# A helical minibinder against an aryl-sulfate sulfotransferase

The starting design is a 90-residue minibinder that meets its target, the aryl-sulfate sulfotransferase of Methylocystis bryophila, with its first two helices and the loop between them. All structures and outcomes here are computed predictions, not laboratory measurements.

Target sequence: MEKNLDPGPPQKRSITIAGHKTSVSLEAAFWNVLRQLALDEGSSLAALVAKVDAGRGKANLSSALRVYALERTARAE

Starting design: LNNIRREIRSTRRTKRTYRRLKGRMSSQFRTLTITMLLSQLRRLRRRLRRALRNGAAGAEAEALLAEVEELEEEMEEEEEEEEERRRRAA

Backbone model:
Amino acid sequence: MEKNLDPGPPQKRSITIAGHKTSVSLEAAFWNVLRQLALDEGSSLAALVAKVDAGRGKANLSSALRVYALERTARAE
Amino acid sequence: LNNIRREIRSTRRTKRTYRRLKGRMSSQFRTLTITMLLSQLRRLRRRLRRALRNGAAGAEAEALLAEVEELEEEMEEEEEEEEERRRRAA
């Protein structure tokens, strides 16, 4: 059995956006990707989440964050 | 069941994005994403089967279960494709 490739269950974290707490559930692997992306951009994880939240449209925030992680990890022209 | 529907939509969106971008991802990240999606789908399937066993929301739960099983099958195909790609690269 391959245990090292398991992303784990969704982990719920409380993130403050524009002065309000928002609850987000993401797998540890995606939290790690988002954390690294924030470091690369010179921002906090909360700031990155707020940016994604502002641009998410109708998608829920967790879905938008997963898509963001995929898009940023997959470099496009 | 509203939470389950939301999770299915979230999983479907992530799967669609993965299929669009997989050619531009590293092998490690493709594998991580496939594993995450399968884990989510299998958890959703177990939750839906539990709801059906308890008699809750029968027809709706059966429809959602069919959606989850379809998505799971699609992601198992992606898993096989990724394993084959790795064998060819080795």

The binder's first helix follows a target helix, setting T14, T17 and L21 against target R66, V67, L70, E71 and A74, while binder R20 forms a salt bridge with E71. In the loop, R24 and M25 rest on target A74. The second helix brings F29 to target V33, L70 and T73, and L32, M36 and R43 to an N-terminal stretch that includes target P7 and P10.

Each step alters the binder and is compared with the incumbent, the best design so far.

## Step 1: R13Y and T31M

On the matter of R13Y with T31M, predicted binding is essentially unaffected. In the first helix, the tyrosine trades the arginine's contact with target A59 for one with V67. In the second, methionine gives up the threonine's contact with target L5. A gain may offset a loss, or neither may matter much. The starting design remains the incumbent.

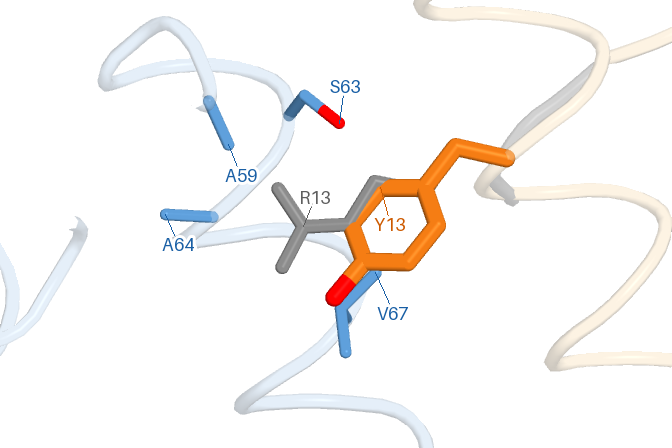
R13Y near target A59, S63, A64 and V67, with the old side chain in gray, the new one in orange and target residues in blue. Only one of the repeated predictions is pictured each time, with dashes for its possible hydrogen bonds; only those that persist from model to model count as bonds in the text.

## Step 2: R43W

With R43W, predicted binding deteriorates versus the incumbent. The second-helix arginine lies against target P10, but with tryptophan the binder cannot be placed reliably. Aromatic rings often stack well on proline, yet this one may be too bulky or rigid for the site. R43 stays.

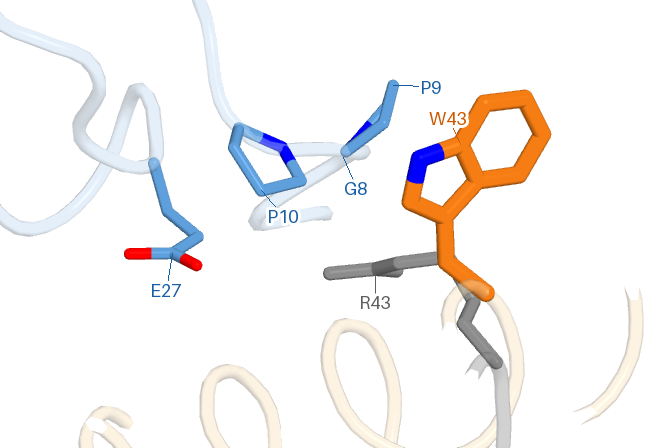
R43W beside target G8, P9, P10 and E27.

## Step 3: L21M and F29A

As a variant of the incumbent, L21M with F29A is predicted to be a weaker binder. L21 ordinarily contacts target L70, E71 and A74, and F29 covers V33, L70 and T73. The variant has no dependable docked arrangement. Removing the ring plausibly leaves a hydrophobic gap, although the methionine may share responsibility. Both replacements are dropped.

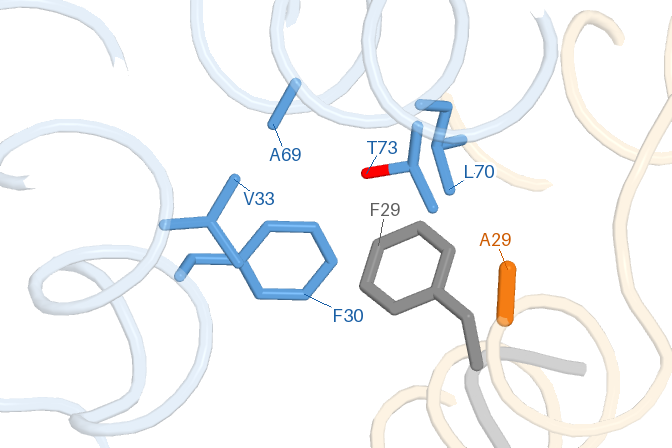
F29A with target F30, V33, A69, L70 and T73.

## Step 4: L21F

For L21F alone, predicted binding suffers. The leucine's fit against target L70, E71 and A74 gives way to an uncertain placement of the whole binder. Phenylalanine is also hydrophobic, so the likely difficulty is the size and shape of its ring. Leucine is retained.

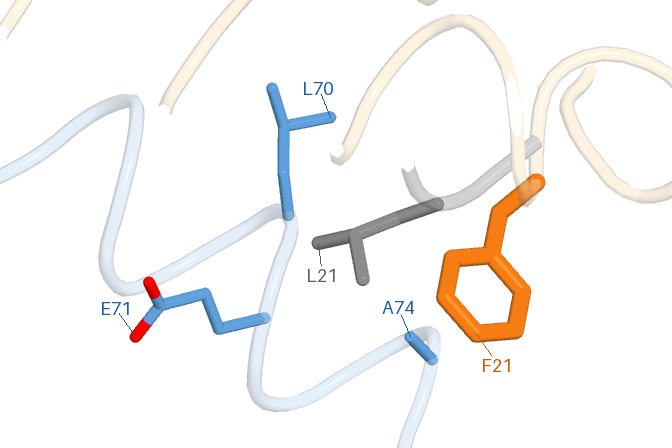
L21F opposite target L70, E71 and A74.

## Step 5: M25L

With M25L, predicted binding improves over the incumbent. The loop leucine touches target L70 and A74, as methionine did. Next door, binder R24 gains hydrogen bonds to the backbone of target R75, while binder R13 and T14 lose their contacts with target A59 and R66. The less flexible leucine may settle the loop where those bonds can form. M25L is carried forward.

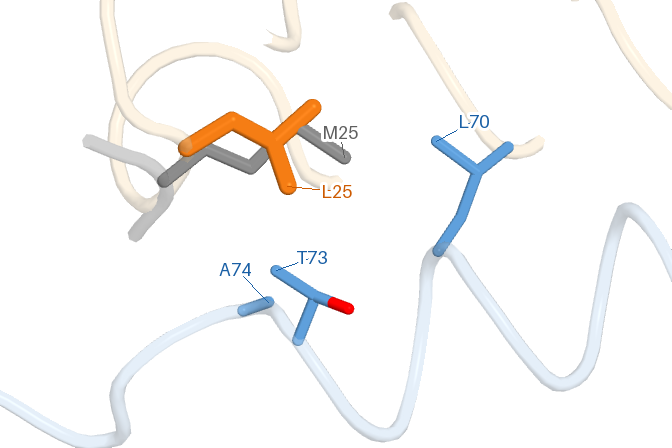
M25L near target L70, T73 and A74.

## Step 6: S39N

As a variant of the incumbent, S39N is modelled as a stronger binder. The second-helix serine has no consistent target partner, and the longer asparagine only grazes target P7. So faint a contact does not explain the gain. N39 joins L25 in the incumbent.

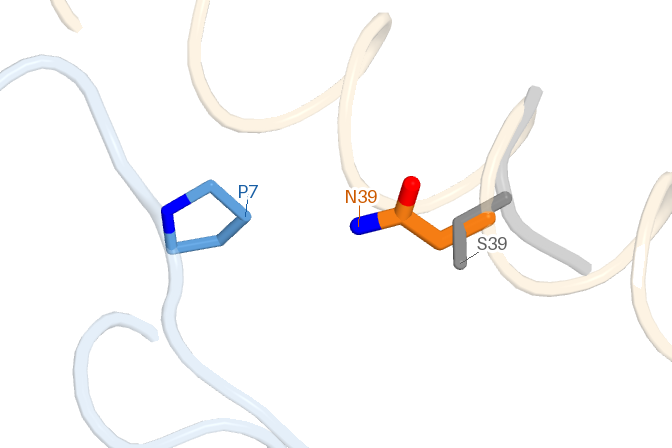
S39N beside target P7.

## Step 7: R13E and R24D

On the matter of R13E with R24D, predicted binding suffers greatly. Position 13 exchanges contact with target V67 for a hydrogen bond to S63. R24 had reached target A74, R75 and E77, whereas aspartate keeps only A74. The hydrogen bonds from binder positions 23 and 24 to target R75 disappear, though binder L25 picks up target T73.

A short acid near target E77 may unseat the loop, but the two charge reversals cannot be judged separately. Neither is kept.

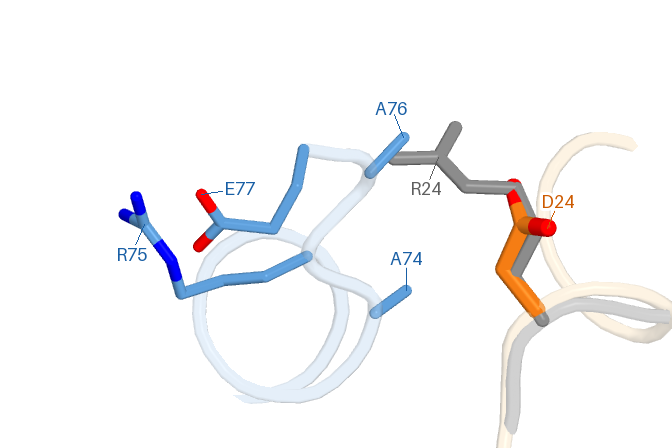
R24D with target A74, R75, A76 and E77.

## Step 8: L21K

With L21K, predicted binding deteriorates sharply, and no trustworthy complex emerges. Lysine might seem a natural partner for target E71, but the leucine it replaces also covers L70 and A74. The cost of putting a charge against that nonpolar surface probably outweighs any attraction. The incumbent stands.

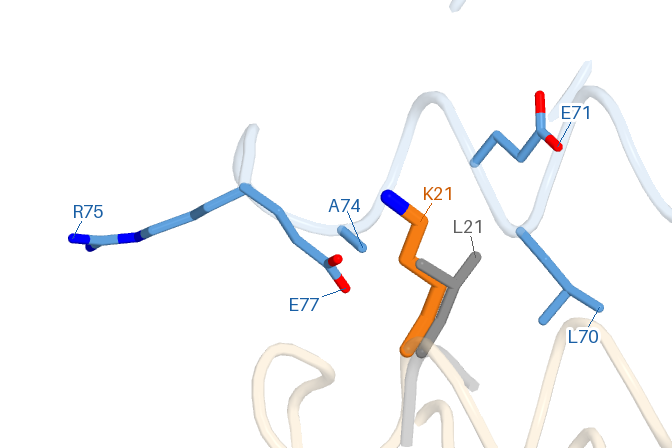
L21K among target L70, E71, A74, R75 and E77.

## Step 9: L25T and L32N

As a variant of the incumbent, L25T with L32N is expected to bind much more weakly. L25 now rests on target A74, which threonine scarcely reaches. In the second helix, L32 lies against target L5, D6, P7 and A29. Asparagine keeps most of these neighbors and hydrogen-bonds to the D6 backbone, and binder T14 gains a bond to target S63.

The new bonds apparently cannot repay the lost hydrophobic surface, though either replacement could dominate. Both leucines stay.

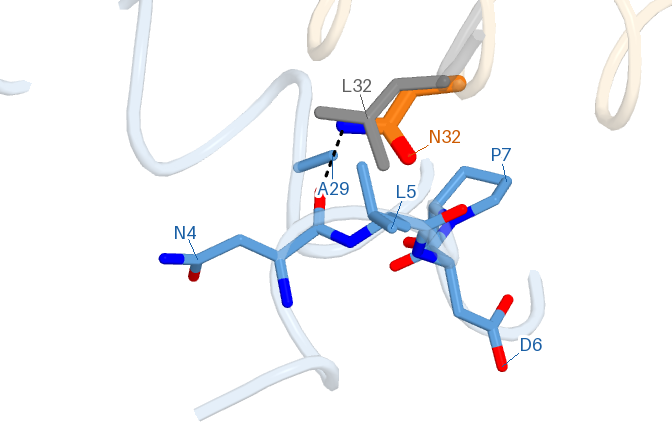
L32N near target N4, L5, D6, P7 and A29.

## Step 10: L21V

For L21V, predicted binding is about unchanged. Valine holds target L70 and A74 but lets go of E71, which binder T17 now touches. Set beside phenylalanine and lysine, this suggests that position 21 suits a compact aliphatic side chain. With no clear gain, the incumbent keeps leucine.

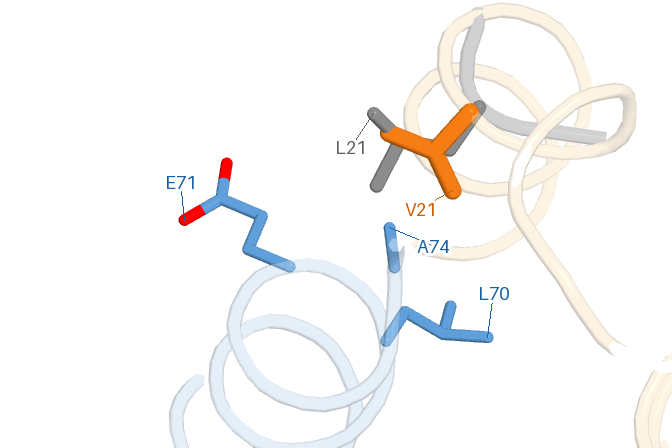
L21V facing target L70, E71 and A74.

## Step 11: L25F and R86E

With L25F and R86E, predicted binding falls below that of the incumbent. The ring extends the loop's contact from target A74 to L70 and T73, but binder L21 loses target L70 and binder F29 loses target F30 and V33. Position 86, in the third helix, is off the interface in either form. The ring probably crowds its neighbors, although an effect of the charge reversal cannot be excluded. The pair is discarded.

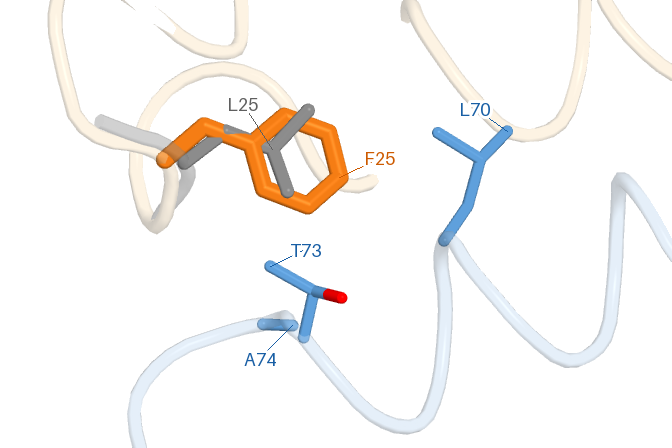
L25F with target L70, T73 and A74.

## Step 12: R43L

As a variant of the incumbent, R43L is a weaker binder in the prediction. Arginine reaches target P10, while leucine finds no lasting partner. Since tryptophan also fares worse, the site seems to favor arginine's flexible reach or its charge over plain hydrophobicity. R43 is kept.

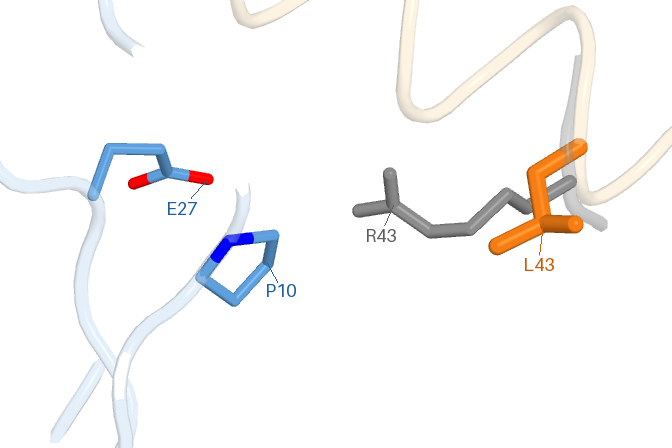
R43L near target P10 and E27.

## Step 13: R24H

On the matter of R24H, predicted binding suffers. Histidine preserves contact with target A74 and E77 and the hydrogen bonds to the R75 backbone. However, it no longer nestles against R75, and binder G23 loses its own bond to that residue. As with aspartate, a shorter side chain without a firm positive charge seems to support the loop less well. Arginine remains.

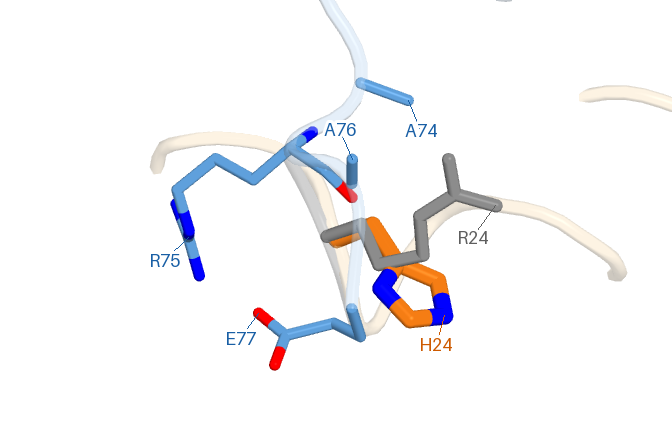
R24H alongside target A74, R75, A76 and E77.

## Step 14: T14I and A57G

With T14I and A57G, predicted binding holds steady. T14 only skims target S63, R66, V67 and L70, whereas isoleucine sits firmly against S63 and R66. Binder T17 meanwhile loses target V67, and binder G23 its bond to target R75, perhaps cancelling the benefit. Loop position 57 stays clear of the target. Neither replacement is adopted.

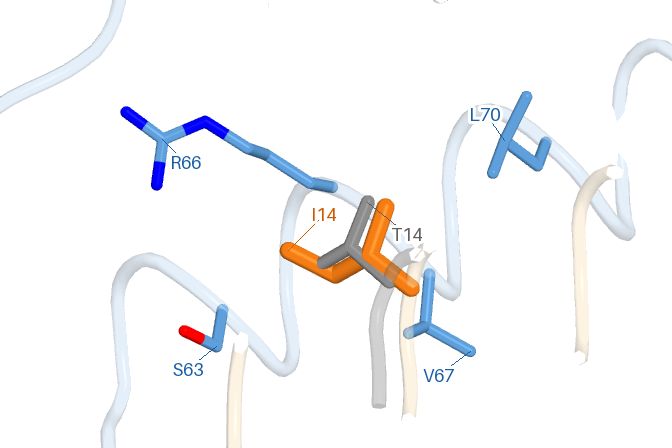
T14I opposite target S63, R66, V67 and L70.

## Step 15: A56E

As a variant of the incumbent, A56E is predicted to bind about equally well. Neither alanine nor glutamate engages the target from this loop, so the added charge presumably faces solvent. The incumbent is unchanged.

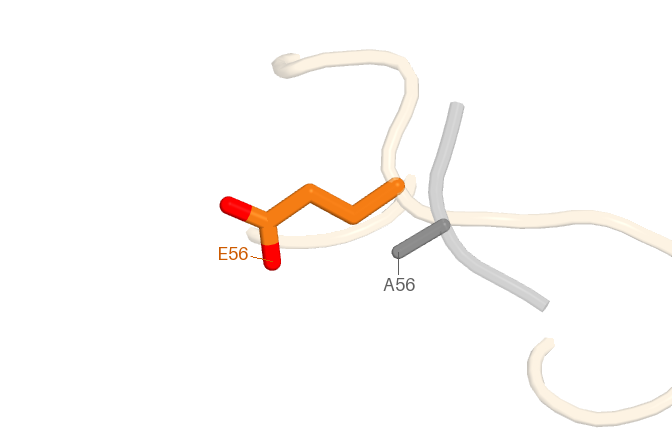
A56E, with no target residue close enough to be drawn.

## Step 16: T14V and Q28D

For T14V with Q28D, predicted binding improves. Valine replaces the threonine's hydroxyl with a methyl and turns a glancing contact into a snug one with target S63 and R66. Binder R13 also gains a hydrogen bond to S63. At the start of the second helix, aspartate touches target L5 just as glutamine did.

Valine may fit without the disturbance seen with isoleucine, and aspartate may stabilize the helix's first turn, but their shares are unknown. Both enter the incumbent.

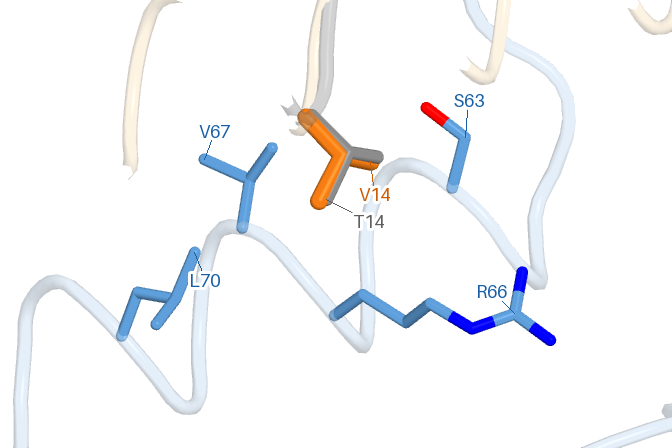
T14V with target S63, R66, V67 and L70.

## Step 17: T17V

With T17V, predicted binding stays level with the incumbent. Both side chains contact target V67 and L70 from the first helix, but binder R20 loses its salt bridge to target E71. A better nonpolar match may balance that loss. Threonine is retained.

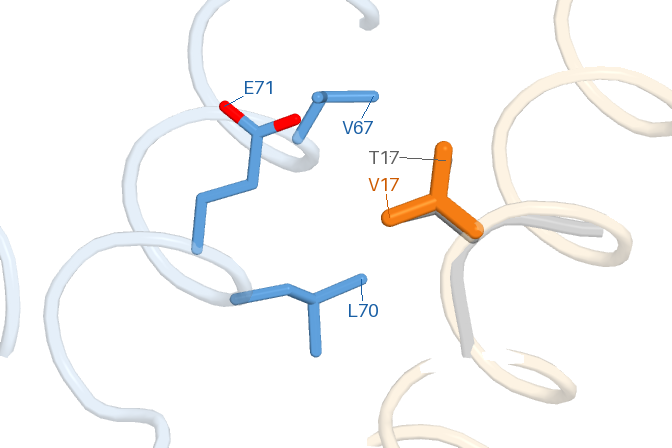
T17V near target V67, L70 and E71.

## Step 18: F29K

As a variant of the incumbent, F29K is predicted to bind more weakly. The ring by now spans target F30, V33, A69, L70 and T73, while lysine keeps only V33 and T73. A narrow, charged chain seems unable to fill this broad hydrophobic patch, consistent with the earlier alanine variant. F29 stays.

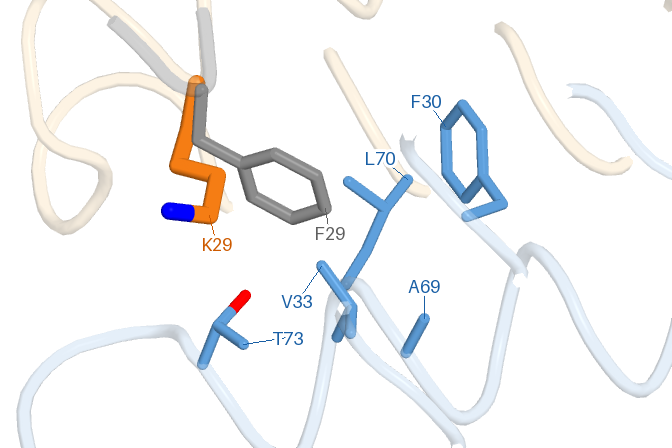
F29K among target F30, V33, A69, L70 and T73.

## The final design

The best design carries T14V, M25L, Q28D and S39N. It is predicted to bind far better than the starting design, with a confidently modelled interface.

Final sequence: LNNIRREIRSTRRVKRTYRRLKGRLSSDFRTLTITMLLNQLRRLRRRLRRALRNGAAGAEAEALLAEVEELEEEMEEEEEEEEERRRRAA

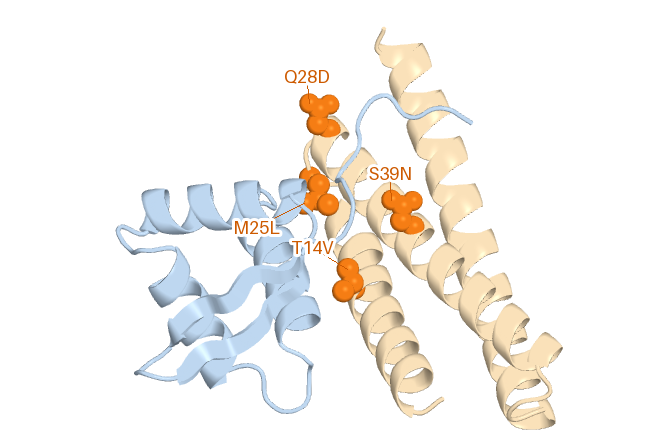
The final complex, with the target in pale blue, the binder in pale orange and the side chains that differ from the start as orange spheres.

## What this target wants from a binder

The predictions favor well-fitted hydrophobic side chains around target L70 and A74: leucine or valine at binder position 21, leucine at 25, and phenylalanine at 29, reaching across to target F30 and V33. They also favor arginine at 24, where the binder's loop hydrogen-bonds to target R75, and at 43, against target P10.

On evidence from paired replacements, leucine suits position 32 beside target P7, and valine at 14 works well together with aspartate at 28. Asparagine is preferred to serine at 39, for reasons the contacts leave open, while positions 17 and 56 tolerate the changes tried.

The predictions discourage lysine at 21 or 29, an aromatic ring at 21 and probably 25, and the loss of arginine at 24 or 43. An added hydrogen bond or contact appears to be worth little if it sacrifices hydrophobic cover or displaces a well-seated neighbor.